Mutating a minibinder against a Bacillota putative Se/S carrier protein-like domain

The starting design is an 85-residue helical minibinder that rests its second and third helices, and the loop between them, against the target. That target is a putative Se/S carrier protein-like domain-containing protein from Bacillota, possibly just one domain of it. All structures and binding changes here are computational predictions, not experimental observations.

Target: MNSKEKNLFVTFYTTAEAMAIEQSCSDNNIEGKLVPVPRVLSAGCGVAWKGRPEDIDITTQILKDDDIEWEEITIL

Starting binder: SFEEEVERALEETEDYLFKGVLRILVLYLRGEFPIKSREEIAAELRYFRERYERKLKRGGMSPRDEKKIRYFLDFINRALEVLEQ

Modelled complex:
């Protein structure tokens, strides 16, 4: 019986945007890391934020508060 | 030096997007950012330059935000000058 964890993914247009969310989430103690964009998603800069599904709302608010544009937010 | 100015700006700014750009610049200037070519970094900087220039043209922001964006653009333009050599 295989159990698959779902993850929050945020994709970006630039590497700098990915770096920005990484630093902001770190400073706010939000769990996650930068990973290569999963094949199923479009790839702006080729790097995505991988976080917990339950953090989707706070992650979205952080993006808005920090004026960080993103390409796509999804749970896979 | 420009590298020292970038490092100081990285320490002092509280703007996360600006920090992201400065982190890339520091790594590149130190030769520690091998996953992106010089051309790819320049392309991203040109994207940010155009994005923020459009924002300035549209207006509707505070004088403080306008000053911050112009400061940010100064770093971008200087970085592009370095990368285009």
């Amino acid at each position: 019986m295989n159990s698959k964890e779902k993850n929050l993914f945020v994709t970006f247009y630039t590497t700098a945007e990915a770096m920005a969310i990484e630093q902001s989430c770190s400073d706010n103690n939000i769990e996650g890391k930068l990973v290569p964009v999963p094949r199923v998603l479009s790839a702006g800069c080729g790097v995505a934020w991988k976080g917990r599904p339950e953090d989707i709302d706070i992650t979205t608010q952080i993006l808005k508060d920090d004026d960080i544009e993103w390409e796509e937010i999804t749970i896979l | 030096s420009f590298e020292e100015e970038v490092e100081r700006a990285l320490e002092e700014t509280e703007d996360y997007l600006f920090k992201g750009v400065l982190r890339i610049l520091v790594l590149y200037l130190r030769g520690e950012f091998p996953i992106k070519s010089r051309e790819e970094i320049a392309a991203e900087l040109r994207y940010f330059r155009e994005r923020y220039e459009r924002k300035l043209k549209r207006g509707g922001m505070s004088p403080r935000d306008e000053k911050k964006i112009r400061y940010f653009l100064d770093f971008i333009n200087r970085a592009l000058e370095v990368l285009e050599q």

On binder helix 2, Y16 lies against target Q23, S24, D27 and D66, while L17, V21, R23 and I24 cover the target helix between T15 and E22. The binder's loop brings F33 to target M19 and K36 to target T15 and C45. On helix 3, E44, Y47 and F48 meet the target stretch from Y13 to E17, and R51 and K55 form salt bridges with target E17 and D67, respectively. Each mutant is compared with the template, meaning the best design so far.

The first mutant combines Y16→F and K36→Y, and predicted affinity falls. F16 keeps the ring packing but lacks the hydroxyl that hydrogen-bonds to target D27. Y36 still bonds to target T15 but gives up the backbone of C45, and binder F33 slips off target M19. Either lost hydrogen bond could contribute.

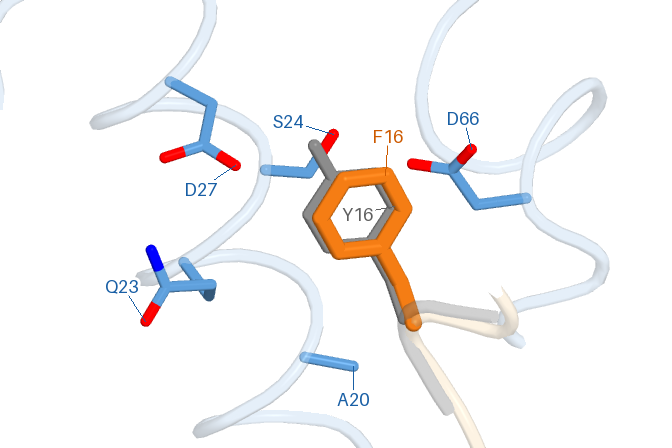
Y16→F beside target Q23, S24, D27 and D66, with the old side chain in gray, the new one in orange and target residues in blue. Each close-up shows one of several predicted models, with close polar atoms joined by dashes; some don't hold up in repeat predictions, and the text doesn't count them.

With L17→R and F33→W, predicted affinity is much lower. The arginine trades leucine's contact with target E17 for a salt bridge and a backbone hydrogen bond to target D67. The tryptophan loses the contact with target M19 and finds no replacement. The new polar interactions apparently do not make up for the lost packing.

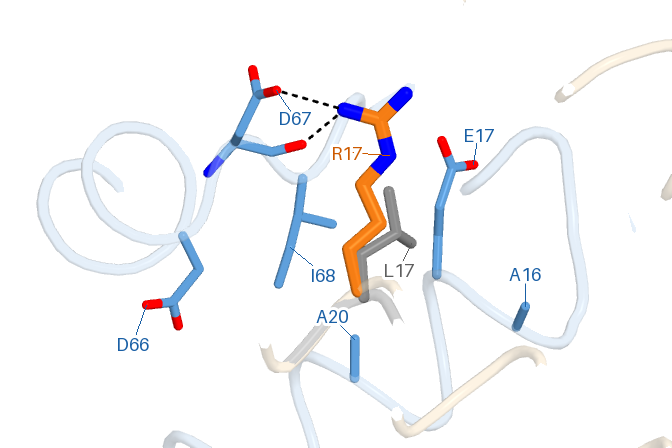
L17→R among target E17, A20, D66, D67 and I68.

V26→I leaves predicted affinity about the same. Neither side chain at this helix 2 position makes lasting contact with the target, which may be why an extra methyl group matters little, even though binder F33 loses touch with target M19. The template keeps valine.

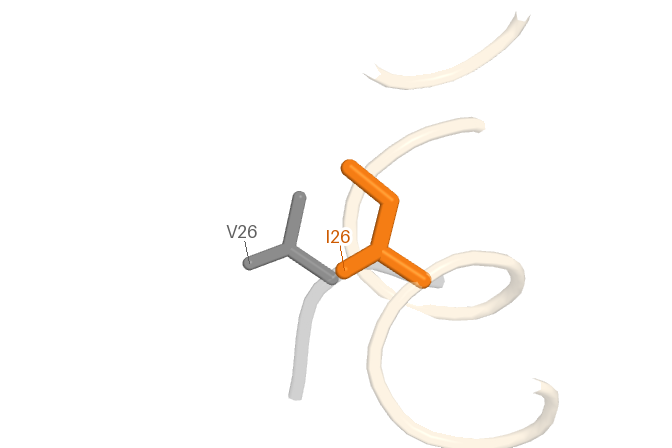
V26→I, with no target residue near enough to be shown.

The pair V21→T and Y52→L is disfavored by the calculation. Threonine puts a hydroxyl where valine rested on the methyl group of target A16, and it only grazes that residue. Position 52 on helix 3 holds no target contact either way, but binder F48 loses its packing against target A16 and E17. Either mutation might be loosening this patch.

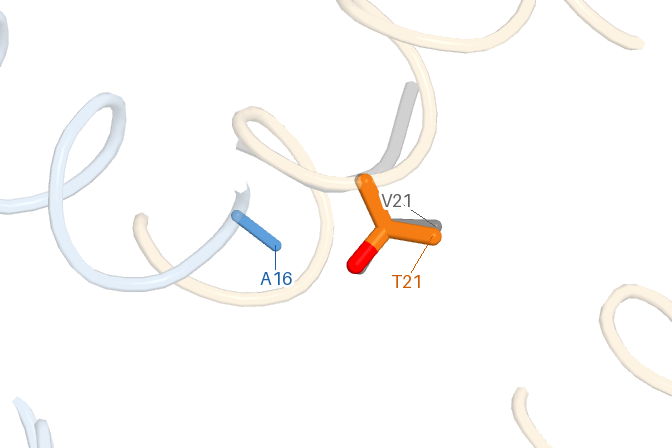
V21→T next to target A16.

For R23→Q, predicted affinity is essentially unchanged. Glutamine still leans on target M19, but loses arginine's hydrogen bond to the M19 backbone and its salt bridge with target E22. Elsewhere, binder Y16 picks up target A20 and binder F33 leaves M19. Arginine's polar contacts seem dispensable, perhaps because water competes for them. The mutation is not carried forward.

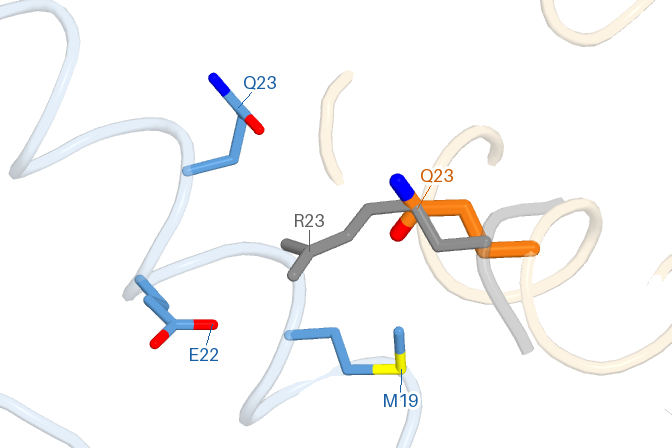
Binder R23→Q with target M19, E22 and Q23.

Combining L17→E with G20→W makes predicted affinity fall sharply. No reliable bound arrangement emerges, so the explanation rests on the template. There, binder L17 touches target E17, where a glutamate would meet a like charge, and binder G20 sits just over target A16, M19 and A20, with little apparent room for an indole. Repulsion and crowding are both plausible.

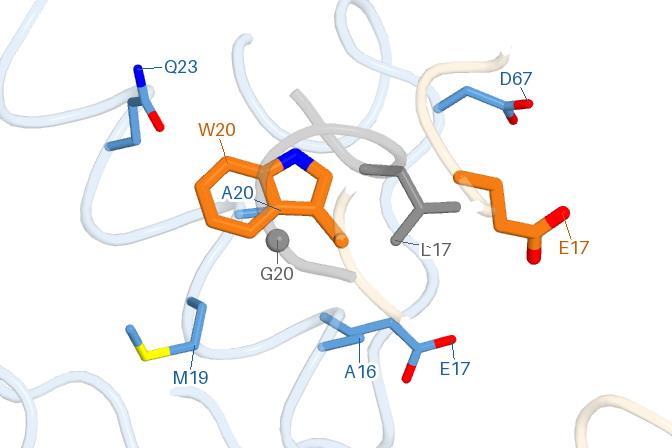
L17→E and G20→W near target A16, E17, M19 and A20.

Next come R23→Q and E44→K, and predicted affinity is far lower. The mutant cannot be placed on the target with confidence. Since R23→Q alone is about neutral, suspicion falls on E44→K. In the template, that glutamate lies against target T14 and T15 and hydrogen-bonds to the side chain and backbone of T15. A carboxylate suits the exposed amides at the start of a helix, and lysine cannot accept their hydrogen bonds.

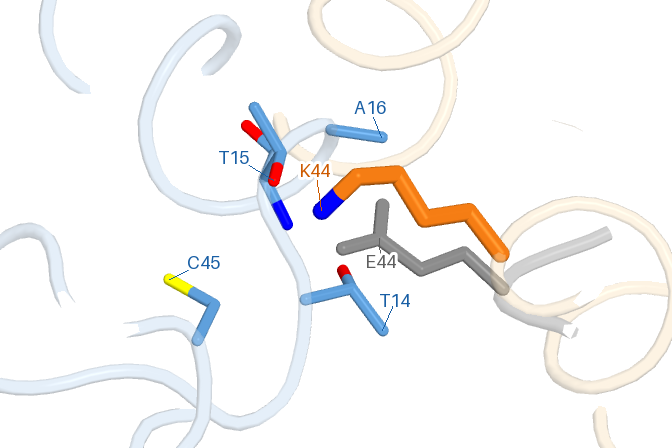
E44→K laid onto the template's pose, near target T14, T15, A16 and C45.

The calculation strongly disfavors Y16→F together with Y47→K. The binding mode becomes uncertain, leaving no new contacts to interpret. Phenylalanine removes the hydroxyl that reaches target D27, and lysine replaces a helix 3 ring that covers target Y13 and T14. Weakening both helices' contacts at once may be too much.

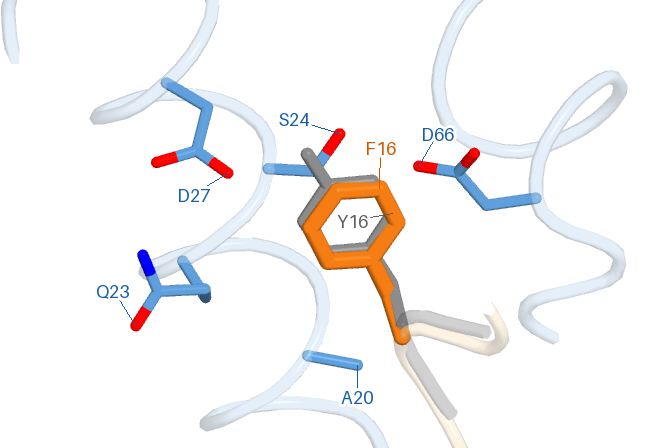
Y16→F with target A20, Q23, S24, D27 and D66.

When Y16→R is paired with V21→W, predicted affinity falls steeply, and the model offers no trustworthy complex. Arginine could in principle pair with target D27 or D66, but it sacrifices the ring that lies across them. Tryptophan may also be too large for valine's place against target A16.

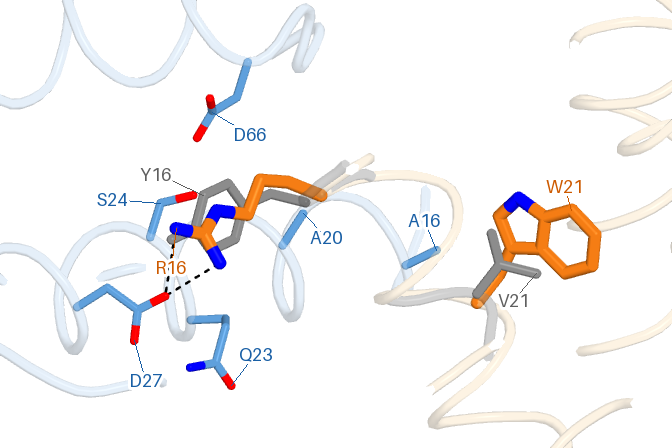
Y16→R and V21→W alongside target A16, Q23, S24, D27 and D66.

With V21→I and R78→K, predicted affinity rises. The direct contacts do not explain it: I21 only brushes target A16, where valine was packed, and position 78 on helix 4 has no stable target contact before or after. Binder E44 does gain a hydrogen bond to the backbone of target A16, so a small shift in seating may help. Neither mutation can be credited alone, and both enter the template.

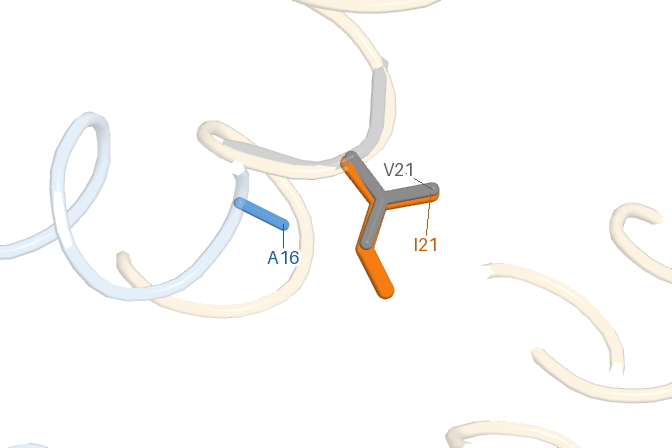
V21→I next to target A16.

On this template, L17→H with K19→L gives much lower predicted affinity. Histidine replaces leucine's packing on target E17 with glancing contacts to E17, A20 and D66 through I68. L19 settles against target Q23, which lysine only skimmed, while binder R51 stops packing against target E69. Every mutant so far that replaces L17 fares badly, suggesting that leucine fits here, though each carries a second mutation.

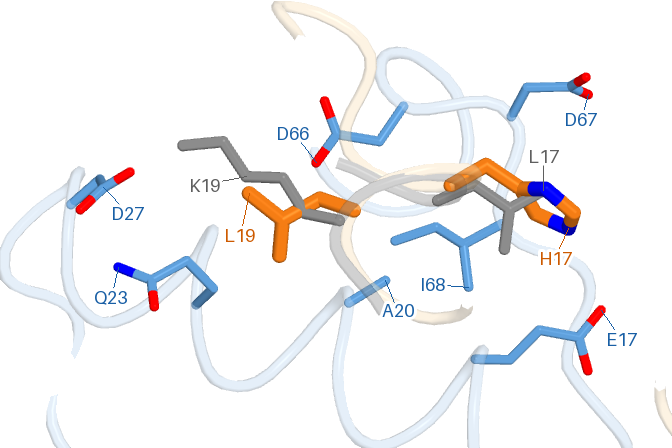
L17→H and K19→L near target E17, A20, Q23, D66 and D67.

G20→L on its own is strongly disfavored by the calculation, and no convincing docked structure results. Having no side chain probably lets glycine bring helix 2 close to target A16, M19 and A20, whereas leucine would wedge the surfaces apart. The earlier mutant containing G20→W fits the same reading. A residue can matter while making very little contact.

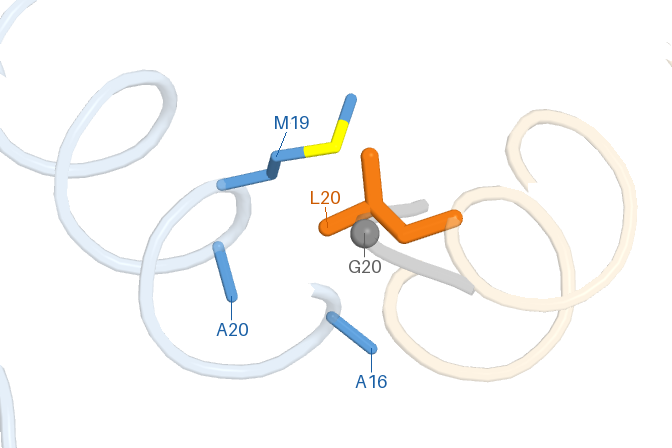
G20→L facing target A16, M19 and A20.

For Y47→N plus K55→W, predicted affinity is lower. In the current template, Y47 rests on target T14 and hydrogen-bonds to target E69, but the shorter asparagine hardly reaches T14. W55 lies against target D67 without lysine's salt bridge, and binder R51 also loses its salt bridge and backbone hydrogen bond to D67. Poorer pairing with this acidic loop is a likely cost.

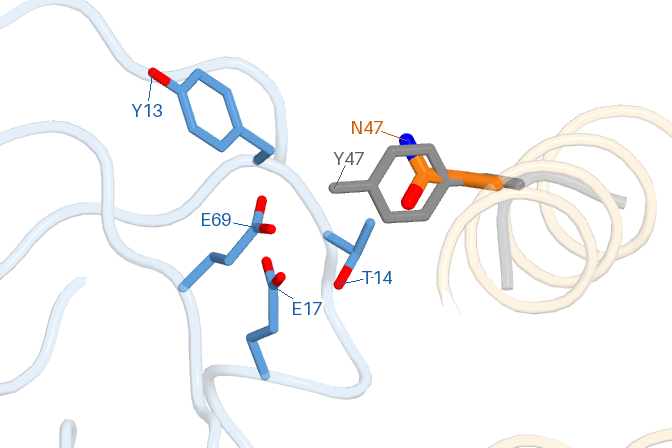
Y47→N with target Y13, T14, E17 and E69.

Introducing Y16→K and R23→F makes predicted affinity fall a long way. K16 forms a salt bridge with target D27 and still touches Q23 and D66, but loses S24. F23 keeps the packing on target M19 without arginine's polar contacts. Since glutamine sheds those contacts harmlessly, the missing tyrosine ring is a reasonable suspect, although a poor fit of phenylalanine cannot be excluded.

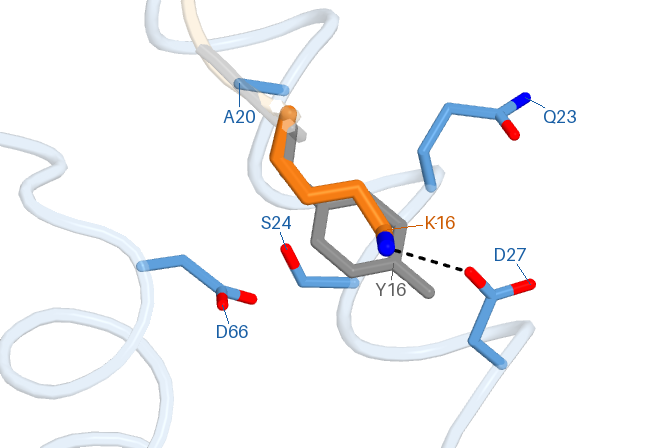
Y16→K beside target Q23, S24, D27 and D66.

The mutant carrying Y16→F and E44→K has far lower predicted affinity and no well-defined position on the target. The template's E44 now bonds to the backbones of both target T15 and A16, which lysine cannot reproduce. Both mutants with E44→K behave alike, pointing to the charge reversal, while the missing Y16 hydroxyl may add to the loss.

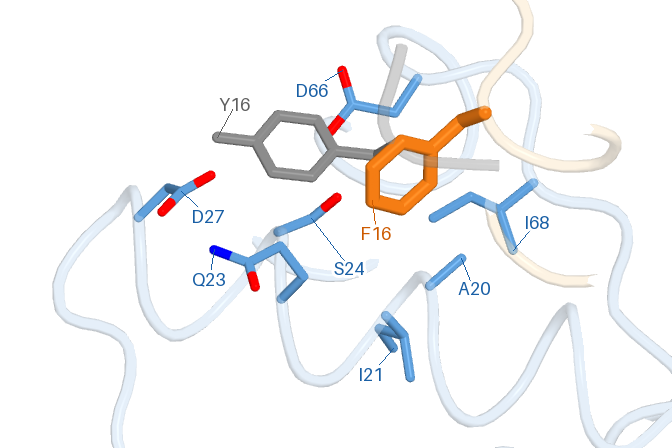
Y16→F surrounded by target I21, Q23, S24, D27, D66 and I68.

I21→V, a reversion, comes with I24→N, and predicted affinity falls. Position 21 touches target A16 only lightly with either residue. N24 exchanges isoleucine's packing across target T15, A16 and M19 for a hydrogen bond to T15. Binder K36 gains packing on T15, but binder E44 loses its own, along with its bond to the A16 backbone. This largely nonpolar patch seems better served by a hydrophobic side chain.

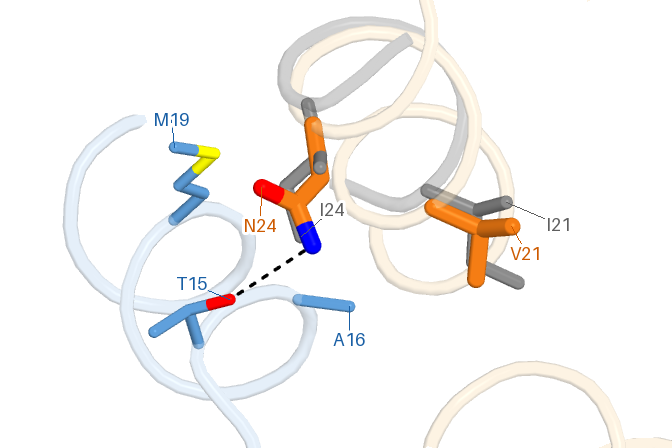
I21→V and I24→N against target T15, A16 and M19.

With R23→I alone, predicted affinity is higher. Isoleucine gives up the salt bridge to target E22 and the hydrogen bond to the M19 backbone, and nestles against both target M19 and Q23. Binder K19 now packs against target Q23 as well. Glutamine loses the same polar contacts without a benefit, so the gain probably comes from the added packing of a compact hydrophobic side chain. R23→I joins the template.

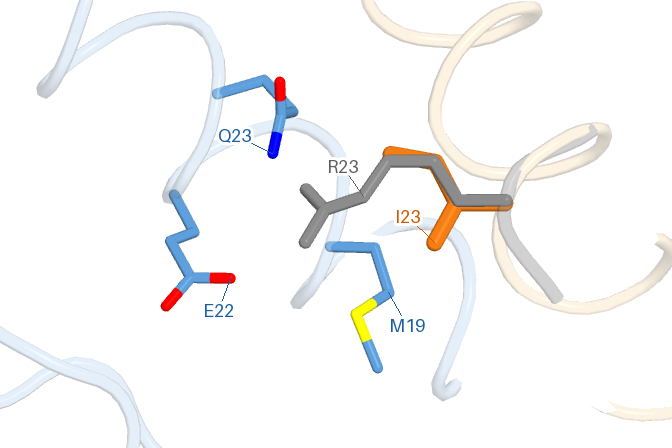
Binder R23→I with target M19, E22 and Q23.

S37→T and D74→A together leave predicted affinity roughly level. Position 37 is in the binder's loop and position 74 is on helix 4, and neither engages the target before or after, which is consistent with the result. The template stays as it is.

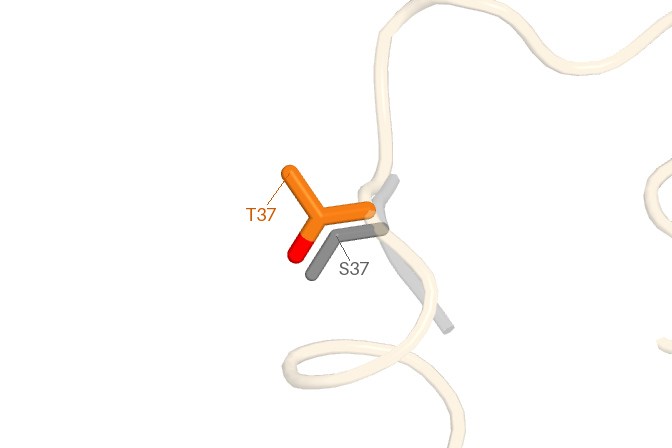
S37→T, with no target residue close enough to appear.

The best design overall carries V21→I, R23→I and R78→K, and its predicted affinity is much higher than that of the starting design, with a confidently modelled interface.

Final binder: SFEEEVERALEETEDYLFKGILIILVLYLRGEFPIKSREEIAAELRYFRERYERKLKRGGMSPRDEKKIRYFLDFINKALEVLEQ

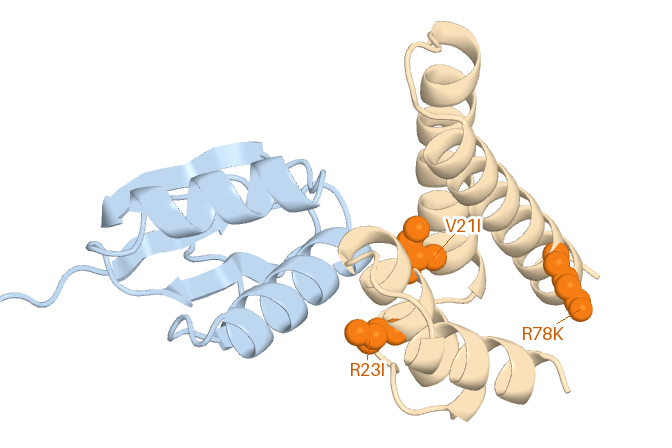
The final complex, with the target in pale blue, the binder in pale orange and the side chains that differ from the start as orange spheres.

Taken together, the predictions favor a close, mostly hydrophobic fit between binder helix 2 and the target helix bearing A16, M19 and Q23. The cleanest evidence, from single mutations, supports glycine at binder position 20 and isoleucine at 23. Paired mutations suggest keeping tyrosine at 16 for its ring and its bond to target D27, leucine at 17, and isoleucine at 21 and 24. Binder F33 and F48 add aromatic packing around target T14 through M19.

Around that core, the predictions favor matched polar groups: binder E44 at the backbone amides of target T15 and A16, binder Y47 between target T14 and E69, and the positive binder residues R51 and K55 facing the acidic patch of target E17, D67 and E69. They argue against bulk at binder position 20 and, with the caution that paired mutations require, against a positive charge at 44, polar residues at 17, 21 or 24, a large ring at 21, and giving up either interface tyrosine or the charge at 55.